Fitting a helical minibinder to a cupin surface

A surface that mixes charged and nonpolar groups poses a chemical problem: a binder must cover the nonpolar patches without stranding charges away from water. The target here, a cupin domain-containing protein from Comamonadaceae, presented such a surface, with acids, arginines and aromatic rings spread over strands and loops. All structures and effects described here were computed, so each verdict reflects a prediction rather than an assay.

Target sequence: METLPTFDEFRTQALARGADEVLERVWAPGTVLELHTHPFDADALVVQGEMWLGEDGRERRLLAGDTFQLPAGKPHTERYGAEGATYWVARRNV

Starting binder sequence: PDYRRAIREALAELRRVLRESGDPLAARQYEDLIAWAERALETLPGSDFSDEQIRQIYEPILDDTEYALRQAREKLARARAAQ

Computed backbone of the complex, before any changes:
Amino acid sequence: METLPTFDEFRTQALARGADEVLERVWAPGTVLELHTHPFDADALVVQGEMWLGEDGRERRLLAGDTFQLPAGKPHTERYGAEGATYWVARRNV
Amino acid sequence: PDYRRAIREALAELRRVLRESGDPLAARQYEDLIAWAERALETLPGSDFSDEQIRQIYEPILDDTEYALRQAREKLARARAAQ
Repeated sequence: METLPTFDEFRTQALARGADEVLERVWAPGTVLELHTHPFDADALVVQGEMWLGEDGRERRLLAGDTFQLPAGKPHTERYGAEGATYWVARRNV
Repeated sequence: PDYRRAIREALAELRRVLRESGDPLAARQYEDLIAWAERALETLPGSDFSDEQIRQIYEPILDDTEYALRQAREKLARARAAQ
């Protein structure tokens, strides 16, 4: 029942903080991404579903309302729950 | 949309831009993304994959690759302007 921002509110705030691009990413149930990196900063807000983010040898469970931040070059894993998950992600050129 | 072709084209252009930049630190940051995208291209989808399953595999890779390409182009342009 607690309100999440709308996508437009999330996008406006992210661009004001210096993000270059904001998009919605929808992940299918049971998706697993093995250890990888990105050459850009990412800040995300989970808006639906369930995922586990792995970094520094640990996993965190993330649900709607939870956020995560991945700086450029940060190794991480992702796995998605039985109903998948959706997050909004802001990217920043470094 | 032909995601695999688009990914191949974006990777080729990314490699060209990185070669022109001559910045080995920047090139290293992109190698993990390039390797990930290349691994995805080497994996053929099963004959029973739906269009939606194919999109879910490749669209994130294309999106990330295209963003990285824009980033690399911006860095090259800034480096040239600073000369």

The 83-residue binder met the target through its second and third helices. Each new design was made from, and compared with, the best so far, called the working design.

The first design combined D63->Q and K75->F in the binder's third helix. D63 had formed a salt bridge with target R25, while K75 only grazed target N93 and V94. Binding-wise, the variant was predicted to be impaired, and it had no reliable placement on the target. The lost charge pair may have mattered, but the mutations were not separated.

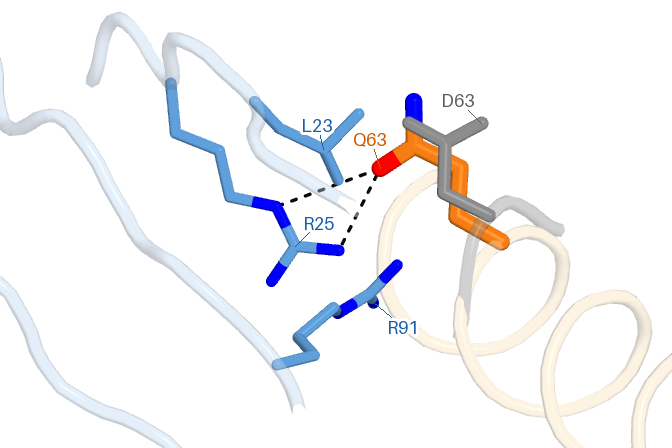
D63->Q near target L23, R25 and R91, with the old side chain in gray, the new one in orange and target residues in blue. These views use one predicted model apiece and draw its polar contacts as dashes; only those that persist from model to model count as bonds in the text.

Q71->E altered a third-helix glutamine that hydrogen-bonded to the backbone of target P39 and both bonded to and lay against target N93. Taken on its own, it appeared to disfavor binding in the prediction, leaving the complex uncertain. Glutamate has a similar shape but cannot donate a hydrogen bond, as a backbone carbonyl would require.

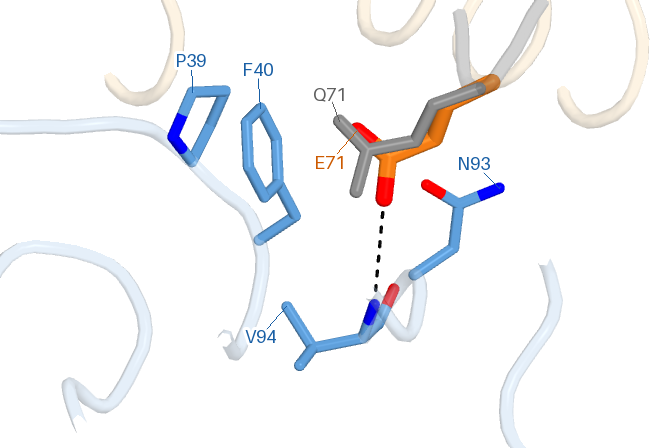
Q71->E beside target P39, F40, N93 and V94.

D63->V and R70->L replaced third-helix residues that formed salt bridges with target R25 and E21, respectively. For this variant, predicted affinity declined steeply, and no dependable arrangement emerged. Hydrocarbon side chains probably left those target charges unpartnered, though the share of each mutation was unknown.

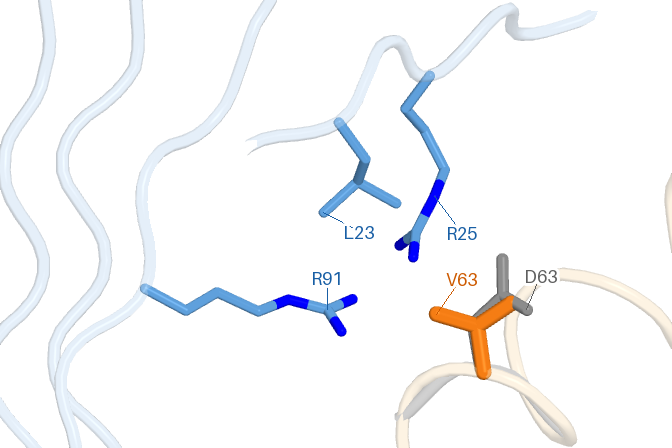
D63->V, overlaid on the working design's pose, with target L23, R25 and R91.

D64->Q changed a third-helix aspartate that paired with target R25 and R91 and rested against target F40. With it in place, the modelled binder bound far worse and found no convincing position. Glutamine presumably gave up the attraction to the arginines without offering much in exchange.

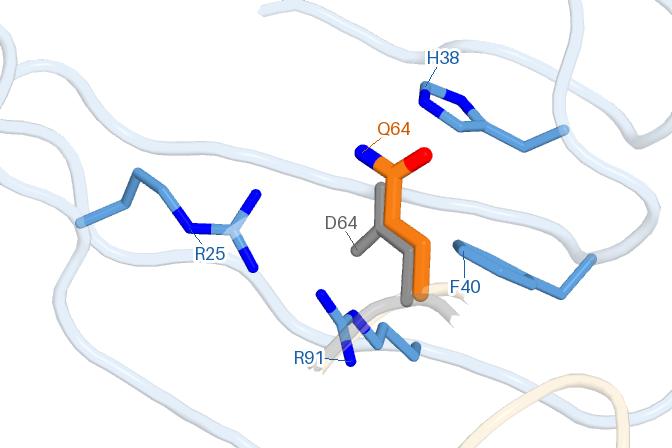
D64->Q, overlaid on the working design's pose, with target R25, H38, F40 and R91.

Further along that helix, Y67->Q replaced a tyrosine that lay against target D20, E21, F40 and R91 and hydrogen-bonded to D20 and the N93 backbone. Predicted binding was impaired, and the fit could not be established. Glutamine can form hydrogen bonds, but probably could not match the ring's reach and flat surface.

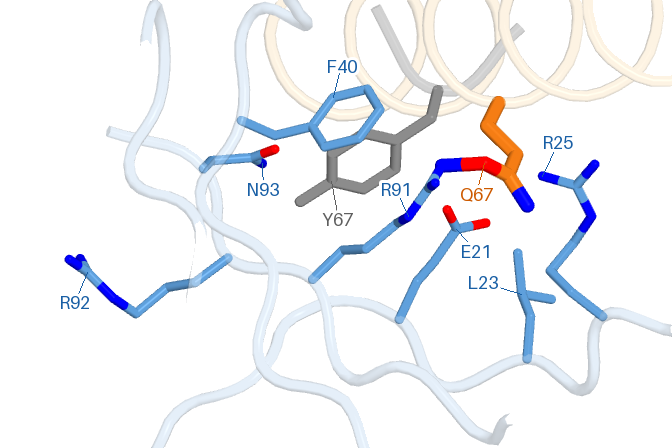
Y67->Q among target E21, F40, R91 and N93.

In the second helix, Q29->I changed a residue that only brushed target P39. On its own, it appeared neutral for computed binding. Isoleucine did settle against the proline, but this added nonpolar contact seemed to be worth little.

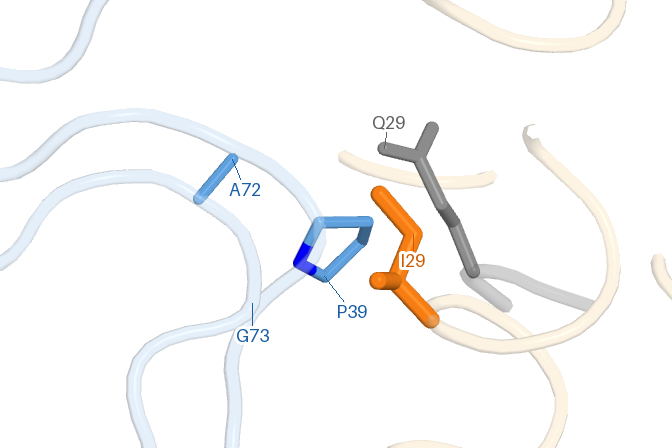
Q29->I near target P39, A72 and G73.

D63->R and Y67->P replaced the aspartate paired with target R25 and the tyrosine spanning target D20, E21, F40, R91 and N93. Predicted affinity fell sharply, with no trustworthy model of the complex. Either mutation could have been responsible, since arginine would face a like charge, while proline removes the ring and tends to break helices.

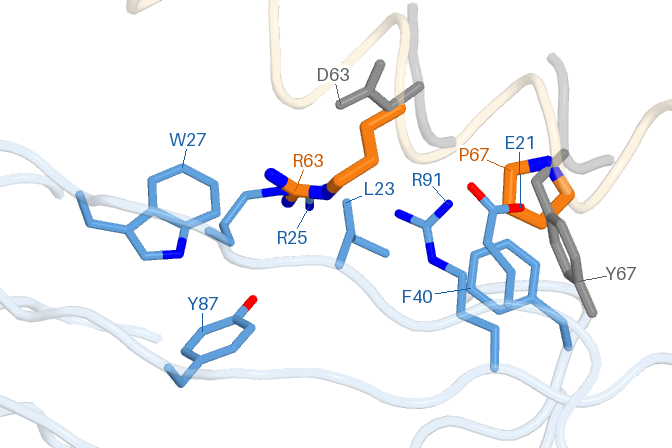
Y67->P and D63->R, overlaid on the working design's pose, with target E21, R25, F40 and R91.

Y67->E exchanged the same tyrosine, with its hydrogen bonds and its packing against target F40 and R91, for an acid. The binder was then expected to bind far worse, and its placement was unresolved. Beyond losing the ring, as with glutamine, it probably suffered repulsion from target D20 and E21.

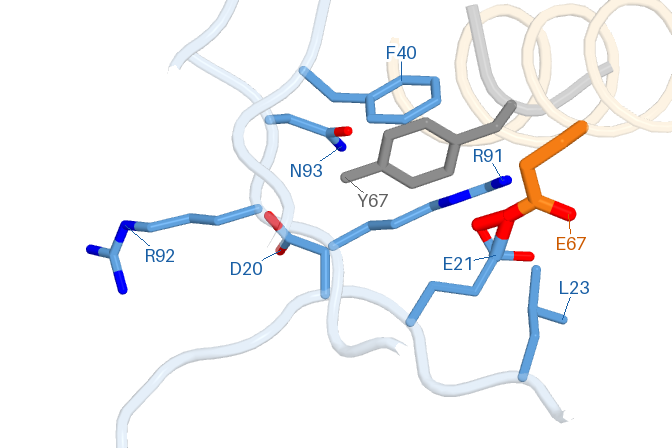
Y67->E among target D20, E21, F40 and R91.

D63->L replaced the partner of target R25 with no accompanying mutation. In predicted binding, the variant was impaired, and it did not dock reliably. This isolated position 63 and suggested that a nonpolar side chain was ill suited to the neighboring arginine.

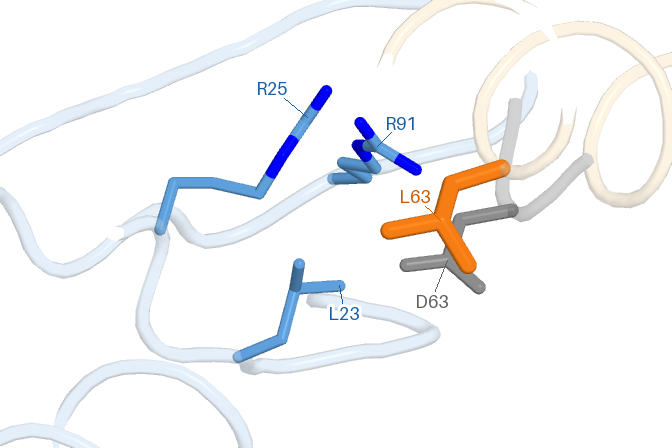
D63->L near target L23, R25 and R91.

D64->Y put an aromatic ring in place of the aspartate that met target R25, R91 and F40. Taken alone, it appeared to favor binding in the model, and it entered the working design. The tyrosine lay against target H36, H38 and F40, while binder E59 gained a salt bridge with target R25 and binder D63 one with R91. Binder D32 lost its hydrogen bond to target T37, and binder Y67 lost touch with target D20. The ring probably supplied packing that glutamine could not, while neighboring acids tended the arginines.

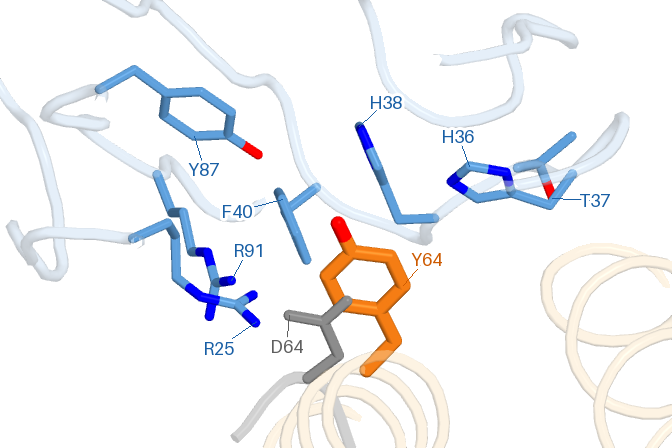
D64->Y beside target R25, H36, H38, F40 and R91.

D63->H changed an aspartate that now bridged target R25 and R91. For this variant, computed affinity declined greatly, and no credible complex formed. Bulkier and mostly uncharged, histidine was probably a poor partner for the arginines, especially with the acid at binder position 64 gone.

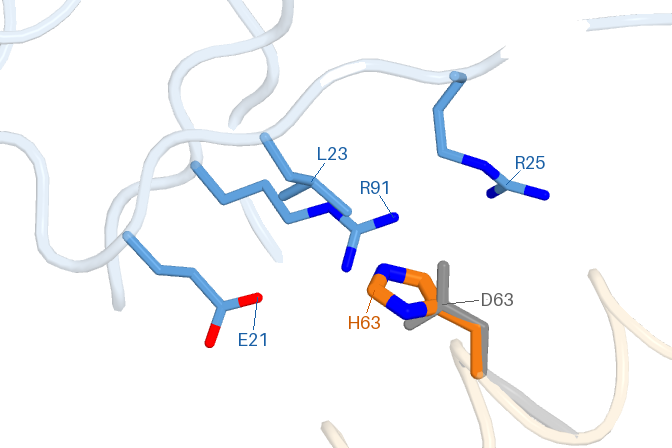
D63->H, overlaid on the working design's pose, with target E21, L23, R25 and R91.

W36->N and D63->Y replaced a second-helix tryptophan resting on target E34 and H36, and the aspartate between target R25 and R91. With both in place, the binder was predicted to bind much worse, with no settled position. Lost tryptophan packing and a bulky ring beside the arginines were both plausible causes.

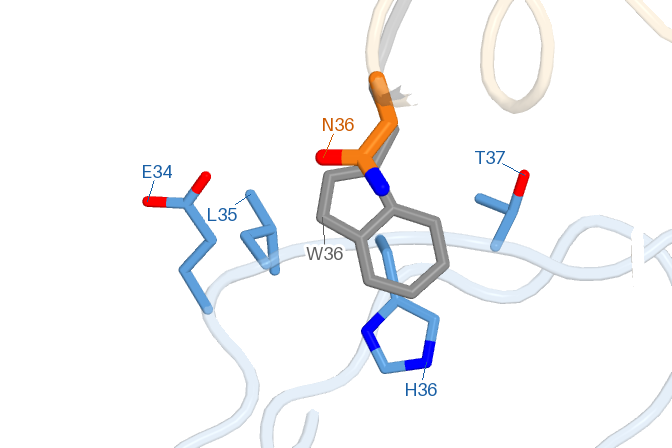
W36->N, overlaid on the working design's pose, with target E34, L35, H36 and T37.

P60->E replaced a third-helix proline that lay against target W27 and L33. Binding-wise, the variant was predicted to be greatly improved, and it became the working design. Glutamate stayed against W27 and took over the salt bridge with target R25 from binder E59. Binder W36 gained contact with target L33, binder F49 reached target V32, and binder R39 paired with target E34, although binder Y67 lost its hydrogen bond to target N93. A well-placed charge probably helped, and removing proline may also have relaxed the helix.

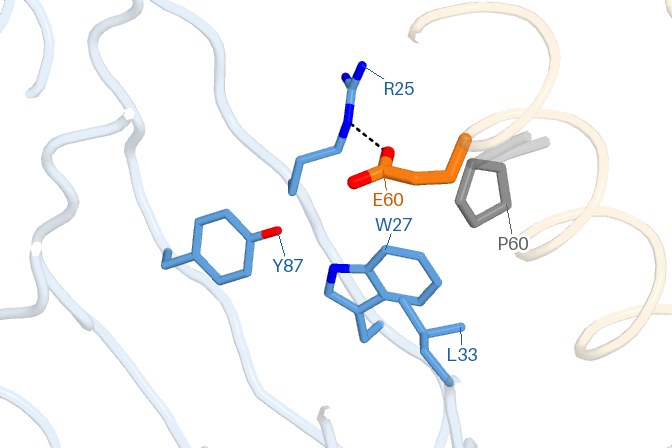
P60->E beside target R25, W27, L33 and Y87.

A68->I enlarged a third-helix alanine that scarcely reached target P39. By itself, it appeared to disfavor predicted binding strongly. The isoleucine made no lasting target contact, and the binder shifted. Its Y30, D32 and F49 left target P39, T37 and V32, respectively, while F49 moved onto target A28 and T31 and binder Q53 bonded to the A28 backbone. The extra bulk may have disturbed the fit, but the contacts did not show how.

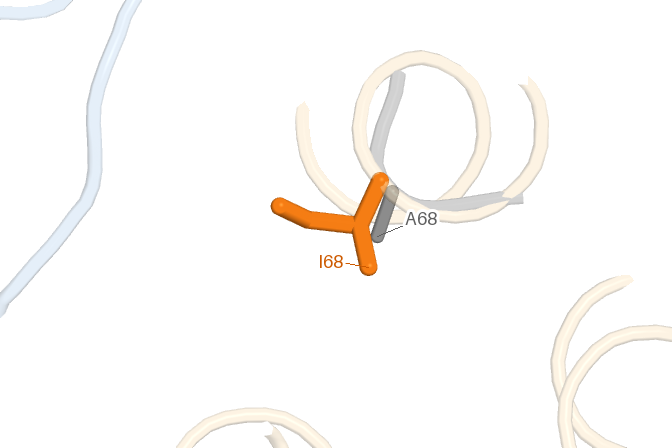
A68->I, with the earlier binder overlaid on the new pose and no target residue near enough to draw.

W36->R replaced the tryptophan that now covered target L33, E34 and H36. Predicted affinity dropped steeply, and the binder could not be placed with confidence. Although arginine might have paired with E34, this patch seemed to need a broad ring, which asparagine had also lacked.

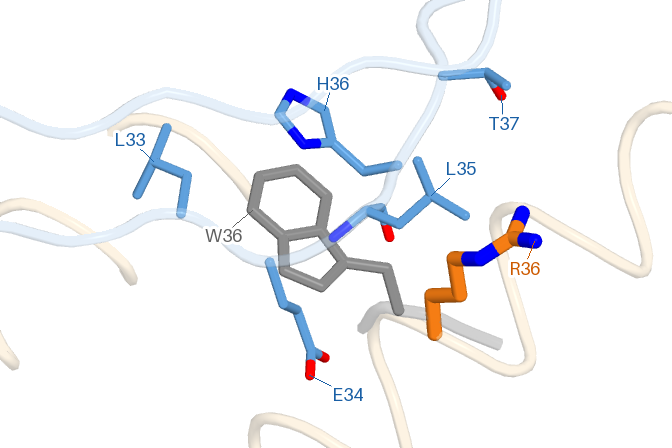
W36->R, overlaid on the working design's pose, with target L33, E34, H36 and T37.

E60->F and E74->M changed the glutamate that paired with target R25 and lay on W27, and another at the fringe of target N93. With these in place, the modelled binder bound worse. Phenylalanine rested on target R25, W27 and L33, while methionine remained marginal. Binder Y67 regained its bond to target N93, but binder W36 left target L33 and binder R70 came near the like charge of target R91. The lost salt bridge was the likelier cause, though it was not isolated.

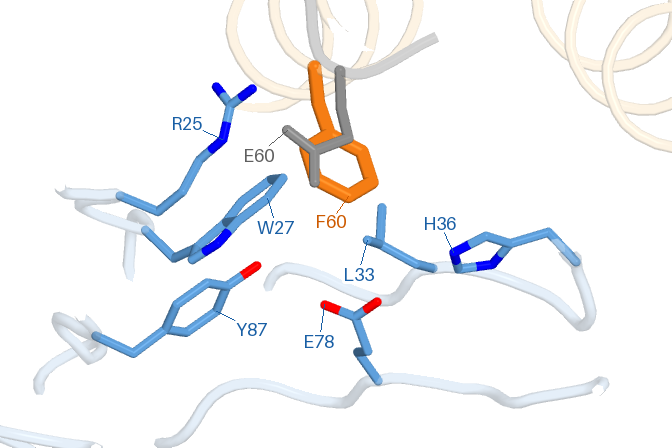
E60->F beside target R25, W27, L33 and Y87.

Q29->R and D63->S replaced a glutamine then without a persistent target contact and an aspartate by then paired only with target R91. Predicted binding was improved, and both mutations joined the working design. The arginine lay against target P39, and the serine hydrogen-bonded to R91. Binder E60 added a salt bridge to R91 and a hydrogen bond to target Y87, and binder E59 regained target R25. Unlike the earlier replacements at 63, serine was both small and polar, and may have sufficed once E60 supplied the charge. Neither mutation could be credited alone.

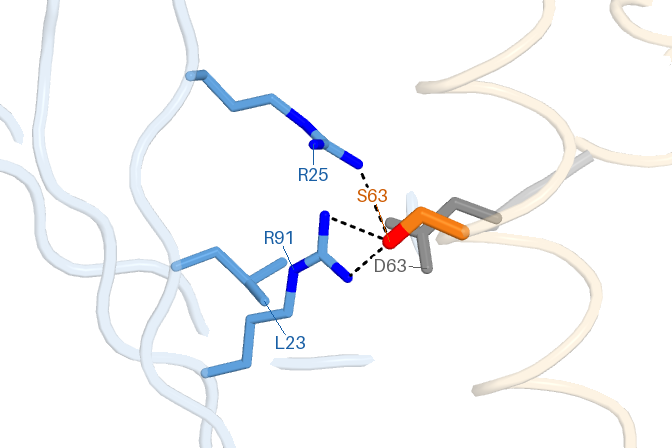
D63->S near target L23, R25 and R91.

Q56->D and Y64->D both lay in the third helix. Q56 had hydrogen-bonded to the backbone of target V26 and A28 and packed against W27 and A28, while Y64 covered target H36, H38, F40 and R91. Together, the mutations appeared neutral for predicted binding and were not retained. D56 kept the W27 contact and the A28 bond, and D64 touched F40 and paired with R91. Binder D32 regained its hydrogen bond to target T37, while binder E60 lost its bond to target Y87. Charge pairing may have offset the lost ring, although opposing effects of the two mutations could not be excluded.

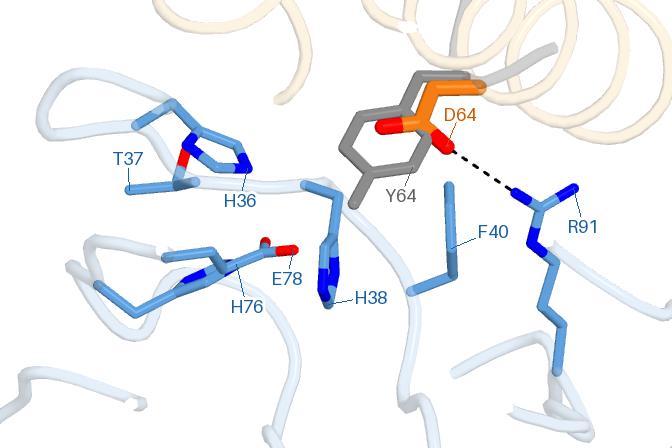
Y64->D among target H36, H38, F40 and R91.

R39->I and Q56->E replaced the second-helix arginine paired with target E34 and the glutamine bonded to the backbone of target V26 and A28. For this variant, computed affinity declined. Isoleucine made no stable target contact, whereas glutamate stayed against target W27 and A28, with backbone hydrogen bonds involving R25 and A28. Binder W36 also left target E34, and binder I57 left target L33. Since an acid at 56 had been tolerated in another pairing, the lost salt bridge was the more likely, but unproven, cause.

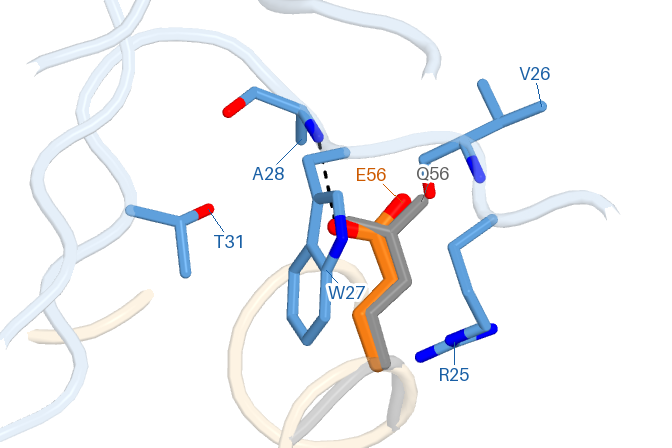
Q56->E beside target R25, V26, W27, A28 and T31.

The best design overall carried Q29->R, P60->E, D63->S and D64->Y. It was predicted to bind far better than the starting design, with a confidently modelled interface.

Final binder sequence: PDYRRAIREALAELRRVLRESGDPLAARRYEDLIAWAERALETLPGSDFSDEQIRQIYEEILSYTEYALRQAREKLARARAAQ

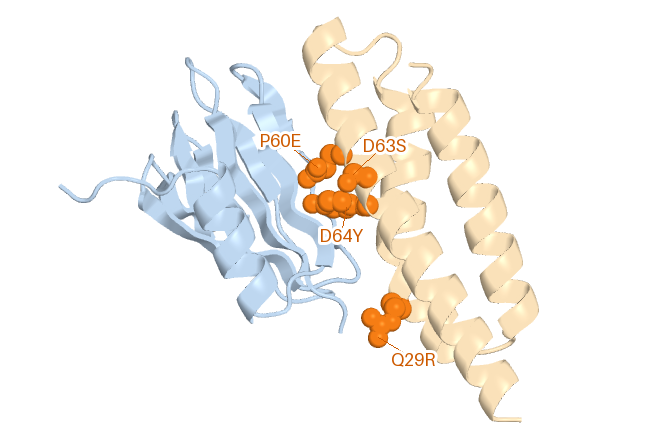
The final complex, with the target in pale blue, the binder in pale orange and the side chains that differ from the start as orange spheres.

For this target, the predictions favored a third helix that combined aromatic packing with well-placed polar groups. They favored glutamate at binder position 60, reaching target R25, R91 and Y87, and a small hydrogen-bond acceptor, aspartate or serine, at 63. Tyrosine suited position 64 against target H36, H38 and F40, with aspartate a possible alternative. Position 67 called for tyrosine across target D20, E21, F40 and R91, and position 71 for glutamine, able to donate a hydrogen bond to the target P39 backbone. In the second helix, they favored tryptophan at 36 over target L33, E34 and H36. Binder R39 and R70, facing target E34 and E21, also seemed worth keeping, although each was changed only alongside another mutation.

The predictions disfavored bulky or nonpolar side chains at 63, glutamine at 64, an acid at 67 or 71, isoleucine at 68, and loss of the rings at 36 and 67. Added nonpolar contact did not by itself ensure a predicted gain, and the favored designs packed against the target while keeping its arginines paired.